Nanobody design against an antibiotic biosynthesis monooxygenase

The site on this antibiotic biosynthesis monooxygenase from Wenzhouxiangella sp. XN24 poses a mixed chemical problem. Aliphatic and aromatic side chains lie among charged groups, so a binder has to cover greasy surface without leaving buried polar atoms unpaired. All structures and binding effects described here are computed, not measured.

Target sequence: MFGLLGKIIALHGKREALARVLIDGVGGMPGCLSYIVAYDLQDEDALWVTEVWENKESHEASLSVPSVQDAISEGRSLIWTFGERFETTPVGGTVSARLRKAIRKDGPGETAVPMFTPR

Starting nanobody: QVQLVESGGGLVRPGGSLRLSCAASGSTGSIDMMGWYRQAPGKQRELVARILSDGITAYADSVKGRFTISRDNAKNAVYLQMNSLKPEDTAVYYCNAITNFLLLRQYWGQGTQVTVSS

Co-folded model of the target and the binder:
């Protein structure tokens, strides 16, 4: 498994728009096991992305997918710059389908769904 | 790989001007964003200006109206015109390039010193 943790600084007032573009554009890619976008609590323009991929090759291959390229093109105009970036080797953990529901904020309750469930 | 070489730093009096240059070489076809950071002694490195491959610019509030970033796509170069320089602008200035991928690879130059002093 291949993991990433990165900080992205949006243009002032654009953090929410950037988060939407990232979640919609990348989170469903083949080989993506987890893709979580979170707001930084101290910097109102900063967000963090945590990613887990089956392997580094899957992550690199996702950059050739048209929907990812569209997301990159739309998102980069919302970016001021990038902060810290860390590559990791994930060794285990759990992911709950409730995270996807929490981001939506308006759906009914659901049971946990494994992150590998086809959609 | 991308290599970045800065030039144009120096000593200047308050109110003066300098023009920084940064030349990129190597695998430059994927560069989406280039910018200038600065780091004063005892302070964190901060982005002062950046330019996208399509020419869209953004500036830190502290330099708006005084600094202008520009690019020459044919030369893979970026420039920072610094006018109305203040002692607070004294720092090492670093060129930065970011590739157009979700991998967000960054490349840095070695820096050029700008000193604004009476």
């Amino acid at each position: 498994m291949f993991g990433l943790l990165g900080k992205i600084i949006a243009l002032h007032g654009k953090r929410e728009a950037l988060a939407r573009v990232l979640i919609d554009g990348v989170g469903g890619m083949p080989g993506c096991l987890s893709y979580i976008v979170a707001y930084d609590l101290q910097d109102e323009d900063a967000l963090w992305v945590t990613e887990v991929w089956e392997n580094k090759e899957s992550h690199e291959a996702s950059l050739s997918v048209p929907s990812v390229q569209d997301a990159i093109s739309e998102g980069r105009s919302l970016i001021w710059t990038f902060g810290e970036r860390f590559e990791t080797t994930p060794v285990g953990g759990t992911v709950s389908a409730r995270l996807r529901k929490a981001i939506r904020k308006d759906g009914p309750g659901e049971t946990a769904v494994p992150m590998f469930t086809p959609r | 790989q991308v290599q970045l070489v800065e030039s144009g730093g120096g000593l200047v009096r308050p109110g003066g001007s300098l023009r920084l240059s940064c030349a990129a070489s190597g695998s430059t076809g994927s560069i989406d964003m280039m910018g200038w950071y600065r780091q004063a002694p005892g302070k964190q490195r901060e982005l002062v200006a950046r330019i996208l491959s399509d020419g869209i610019t953004a500036y830190a509030d502290s330099v708006k109206g005084r600094f202008t970033i520009s690019r020459d796509n044919a030369k893979n170069a970026v420039y920072l015109q610094m006018n109305s320089l203040k002692p607070e602008d004294t720092a090492v200035y670093y060129c930065n390039a970011i590739t157009n991928f979700l991998l967000l690879r960054q490349y840095w130059g070695q820096g050029t010193q700008v000193t604004v002093s009476s």

Numbering is sequential along each chain, not an antibody scheme. At the start, binder Asp32 in CDR1 forms a salt bridge with target Arg76. CDR2 and the framework gather around target Trp80 and Thr81, while CDR3 lies against target Leu63, Ile72 and Phe82. Mutations are always in the binder, and each mutant is built from and compared with the reference, the best design so far.

1. Arg50→Asn + Leu52→Ile + Leu103→Met is predicted to impair binding. Met103 reaches additional target residues, Met29 and Trp53, but loses the backbone hydrogen bond to Arg85. Asn50 trades contacts with target Ile79 and Trp80 for a hydrogen bond to Thr81, and Ile52 only grazes target Arg76. The losses apparently outweigh the new packing.

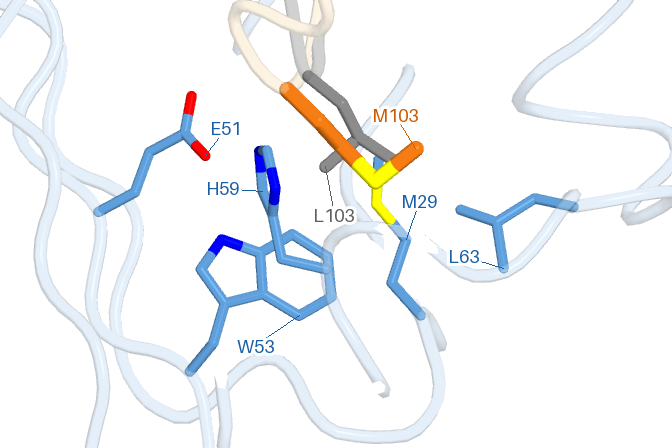
Leu103→Met, with the old side chain in gray, the new in orange, and target residues including Met29, Trp53 and His59 in blue. Here and below, any dashes link polar atoms that lie close in one sampled model; the description keeps to bonds found in a majority of the models.

2. Asp32→Leu + Ile98→His + Leu102→Gln comes out far behind in the prediction. No reliable pose emerges, but leucine cannot keep the salt bridge to target Arg76, and polar replacements probably suit the target's Phe82 and its Leu63, Val68 and Ile72 patch poorly.

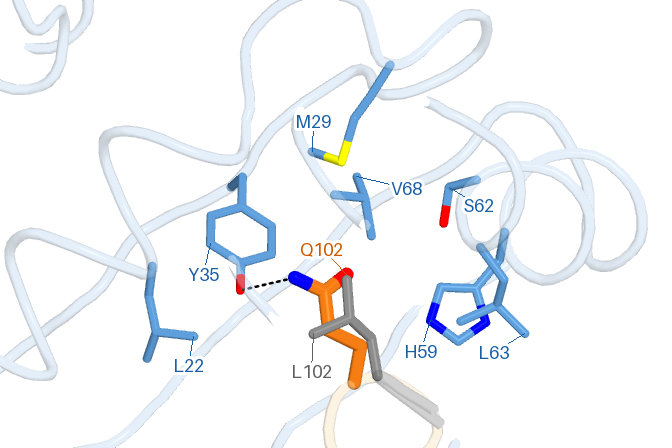
Leu102→Gln beside target Leu22, Leu63 and Val68.

3. Asp32→Glu + Leu52→Arg + Gln106→Arg is expected to reduce affinity. The binder's placement is uncertain. Glutamate keeps the charge but lengthens the salt-bridging side chain, and Arg52 may repel target Arg76, against which leucine rests in the reference.

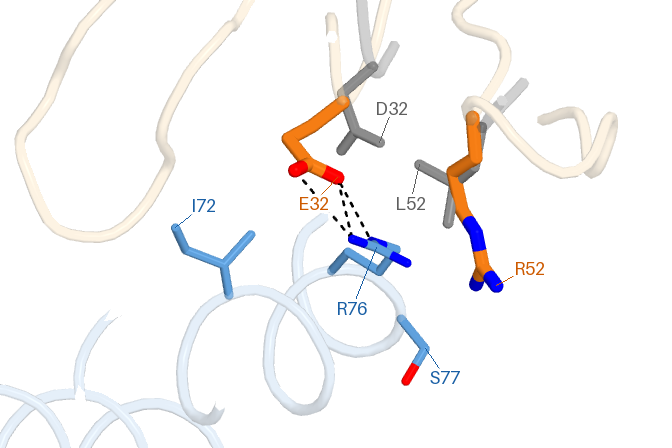
Leu52→Arg and Asp32→Glu near target Ile72, Arg76 and Ser77.

4. With Arg50→Pro + Tyr59→Phe + Leu104→Val, the modelled interaction gets much weaker. Proline cannot reproduce arginine's hydrogen bond to the backbone of target Ile79 and may distort CDR2, while valine shortens the side chain facing target Ile8 and Phe82. Without a dependable structure, the cause stays open.

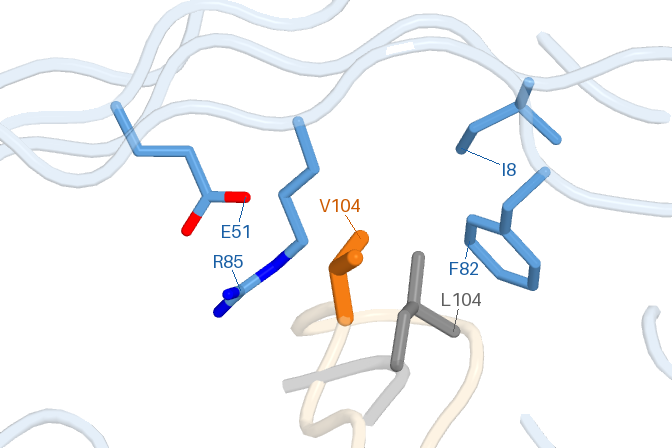
Leu104→Val among target Ile8, Phe82 and Arg85.

5. Met33→Val + Ala58→Tyr + Phe101→Met is computed to be strongly unfavorable. The complex is poorly defined. In the reference, Met33 touches target Phe82 and Ala58 sits against target Trp80, where a tyrosine ring may not fit.

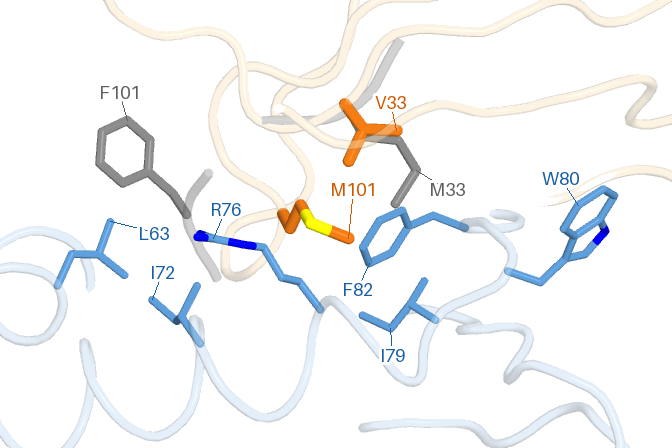
Phe101→Met and Met33→Val, overlaid on the reference pose, with target Ile72 and Phe82.

6. Met33→Val + Asn100→Asp + Leu104→Val leaves predicted binding about the same. Both valines give up packing against target Phe82, while Asp100 picks up target Leu63. Their tolerance here suggests that the valines alone do not explain mutants 4 and 5.

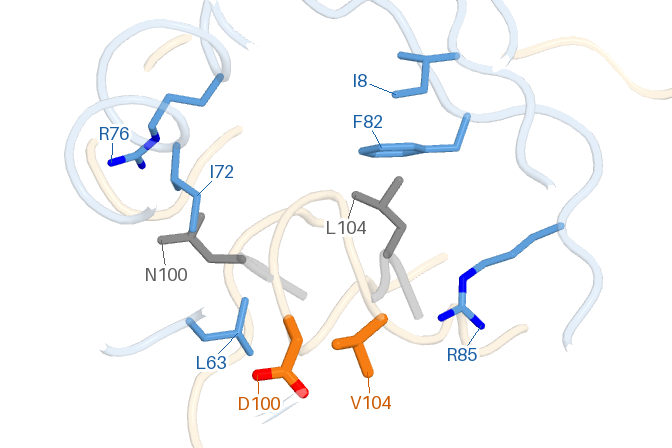
Leu104→Val and Asn100→Asp with target Leu63, Phe82 and Arg85.

7. Asp32→Tyr + Ala58→Trp + Asn100→Phe is predicted to impair binding severely. The binder cannot be placed with confidence. Losing the acid that pairs with target Arg76 and crowding target Trp80 are both plausible causes.

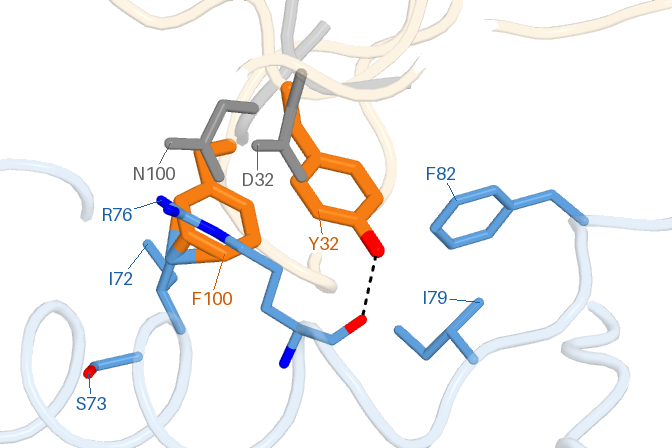
Asn100→Phe and Asp32→Tyr near target Ile72, Arg76 and Phe82.

8. Arg50→Tyr + Ala58→Met + Leu102→Val comes out behind in the prediction. Two of the side chains around target Trp80 change at once, and valine may be too short to span target Leu63, Val68 and Ile72. No trustworthy pose distinguishes these explanations.

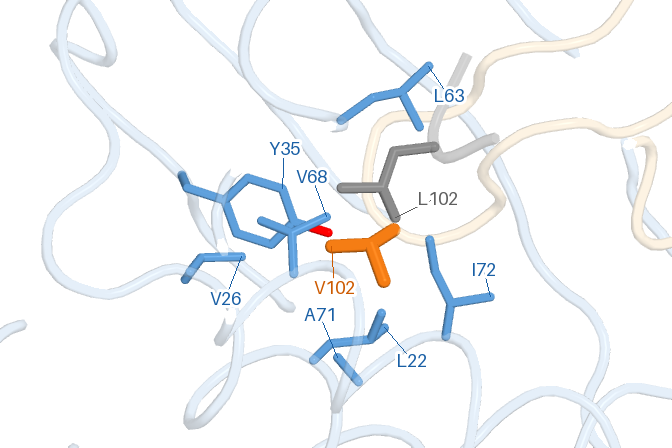
Leu102→Val beside target Leu63, Val68 and Ile72.

9. Leu52→Trp + Leu103→Gln is computed to be roughly neutral. Trp52 spreads over target Arg76, Ile79 and Phe82 and hydrogen-bonds to the Arg76 backbone, while binder Asp54 gains a salt bridge to that arginine. Gln103 keeps the backbone bond to target Arg85 but loses Leu63. Gains and losses may cancel, and the starting design remains the reference.

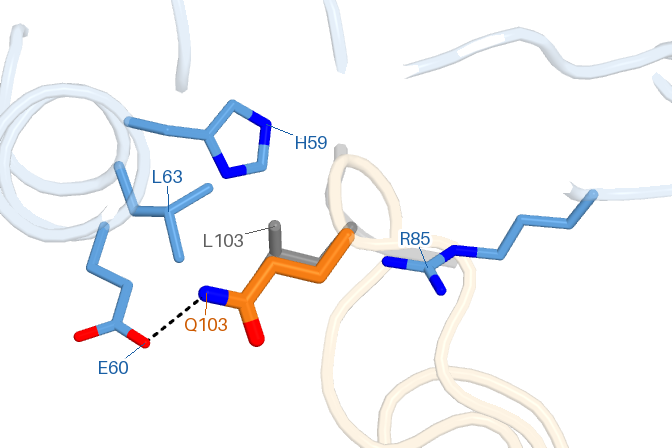
Leu103→Gln with target His59, Leu63 and Arg85.

10. Asp32→Lys + Arg50→Val + Asn100→Gln is expected to reduce affinity sharply. Although the geometry is unresolved, lysine would bring a like charge toward target Arg76, and valine's side chain cannot hydrogen-bond to the target backbone at Ile79.

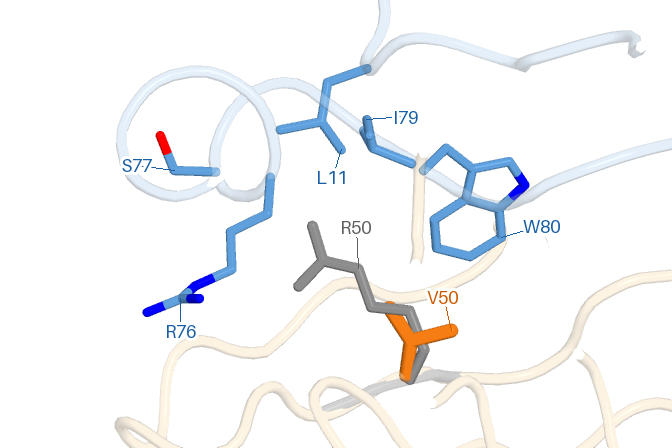
Arg50→Val, overlaid on the reference pose, near target Ile79 and Trp80.

11. Leu52→Phe + Phe101→Asn + Leu103→Tyr is predicted to improve binding and becomes the reference. Tyr103 leaves target His59 and Leu63 for Lys56 and Glu87, hydrogen-bonding to the lysine and retaining the backbone bond to Arg85. A ring with a polar tip plausibly suits this charged patch. Phe52 stays on target Arg76, which gains a salt bridge from binder Asp54 and a bond to its backbone from binder Arg50. Asn101 makes little contact.

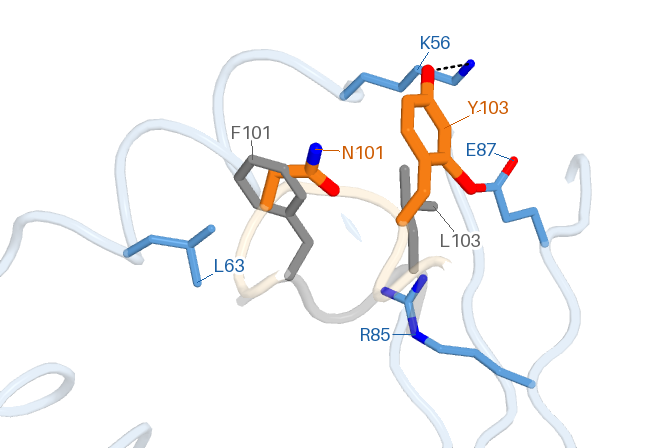
Leu103→Tyr and Phe101→Asn with target Lys56, Leu63, Arg85 and Glu87.

12. Phe52→Asp + Ser53→Arg + Asp54→Glu makes the modelled interaction much weaker. No clear binding mode remains. These CDR2 mutations remove the ring lying on target Arg76 and lengthen one of its acidic partners, so extra charges seem a poor substitute for fit.

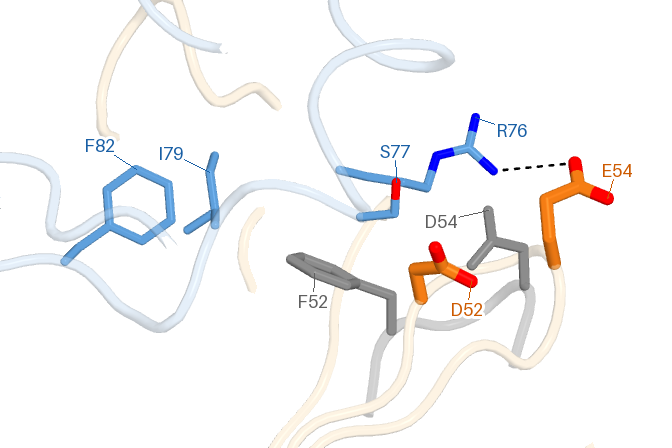
Phe52→Asp and Asp54→Glu around target Arg76 and Ser77.

13. Asp32→Ile + Phe52→Leu + Leu104→Met is computed to be unfavorable. The salt bridge from position 32 disappears and the binder shifts. Leu52 still meets target Arg76 and Met104 adds target Arg119, but binder Arg50 loses its bond to the Arg76 backbone, and Tyr103 no longer packs against target Lys56. Asp32 may help hold the whole interface in register.

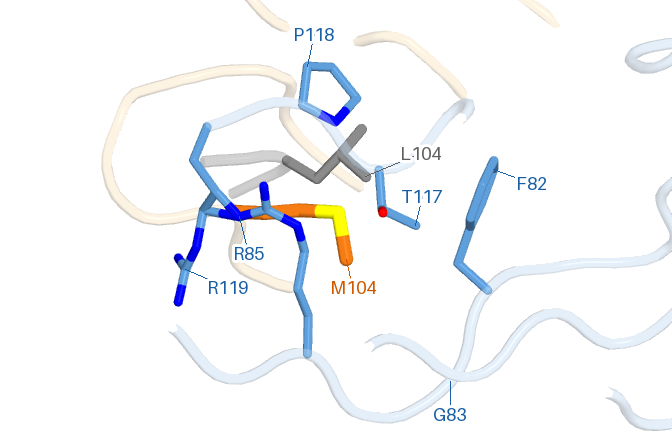
Leu104→Met near target Phe82, Arg85 and Arg119.

14. Asn101→Met + Gln106→Arg is expected to enhance affinity, and both mutations are carried forward. Where Asn101 only brushes target Leu63, methionine settles against Ile72, Ile79 and Phe82, a surface suited to a flexible nonpolar chain. Arg106 turns a glancing contact into a hydrogen bond with the backbone of target Phe82. Either or both could supply the gain.

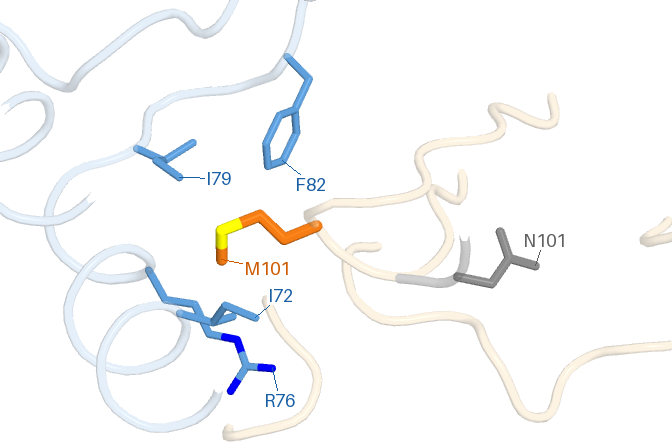
Asn101→Met among target Ile72, Ile79 and Phe82.

15. Ile56→Asp + Ile98→Tyr + Leu104→Val comes out ahead in the prediction and takes over as the reference. Binder position 56 moves from target Arg76 to Ser77, and Tyr98 brings an aromatic ring to the existing contact with target Phe82. Val104 stays on Phe82 and swaps packing on target Arg85 for a backbone hydrogen bond. Binder Asn100, Met101 and Tyr103 also gain contacts, suggesting that CDR3 seats more closely.

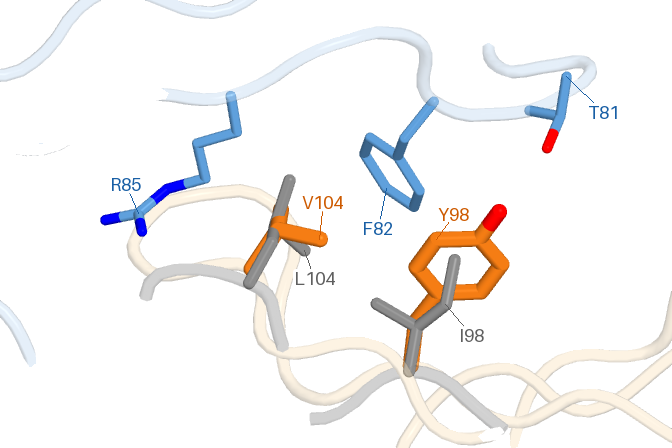
Leu104→Val and Ile98→Tyr with target Thr81, Phe82 and Arg85.

16. Asp32→Trp + Arg50→Ile + Val104→Leu is predicted to impair binding greatly. The pose is unreliable. Since earlier references accommodate Leu104, the likelier causes are the loss of the salt bridge to target Arg76 and of Arg50's hydrogen bonds to the target backbone.

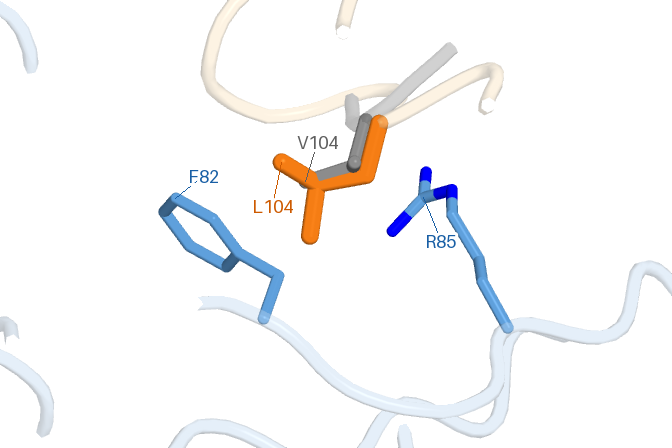
Val104→Leu beside target Phe82 and Arg85.

The best design overall is mutant 15, far ahead of the start in predicted binding. It carries Leu52→Phe + Ile56→Asp + Ile98→Tyr + Phe101→Met + Leu103→Tyr + Leu104→Val + Gln106→Arg, and its interface is modelled with confidence.

Final sequence: QVQLVESGGGLVRPGGSLRLSCAASGSTGSIDMMGWYRQAPGKQRELVARIFSDGDTAYADSVKGRFTISRDNAKNAVYLQMNSLKPEDTAVYYCNAYTNMLYVRRYWGQGTQVTVSS

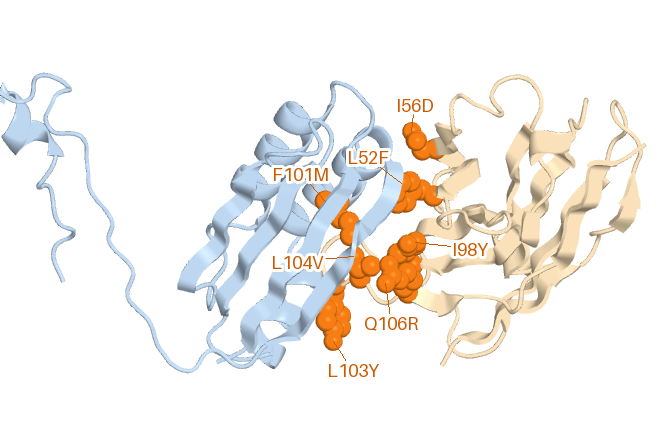
The final complex, with the target pale blue, the binder pale orange and side chains that differ from the start as orange spheres.

The predictions favor a binder that surrounds target Arg76 with aspartates at positions 32 and 54 and a phenylalanine at 52. Beside them, binder Arg50 hydrogen-bonds to the target backbone at Arg76, Ile79 and Trp80. Binder Leu47, Ala58 and Ala60 cradle that tryptophan, and Tyr37 bonds to target Thr81.

In CDR3, they favor nonpolar Met101 and Leu102 on the hydrophobic surface around target Ile72, with Tyr98 and Val104 against target Phe82. Tyr103 supplies a ring that can also hydrogen-bond to target Lys56 and Glu87.

They argue against replacing Asp32 or Arg50, enlarging Ala58, putting a charge at 52, or making Leu102 shorter or polar. Every mutant with one of these changes falls behind in predicted binding, although no mutation is tested alone, so each preference is an inference from combinations.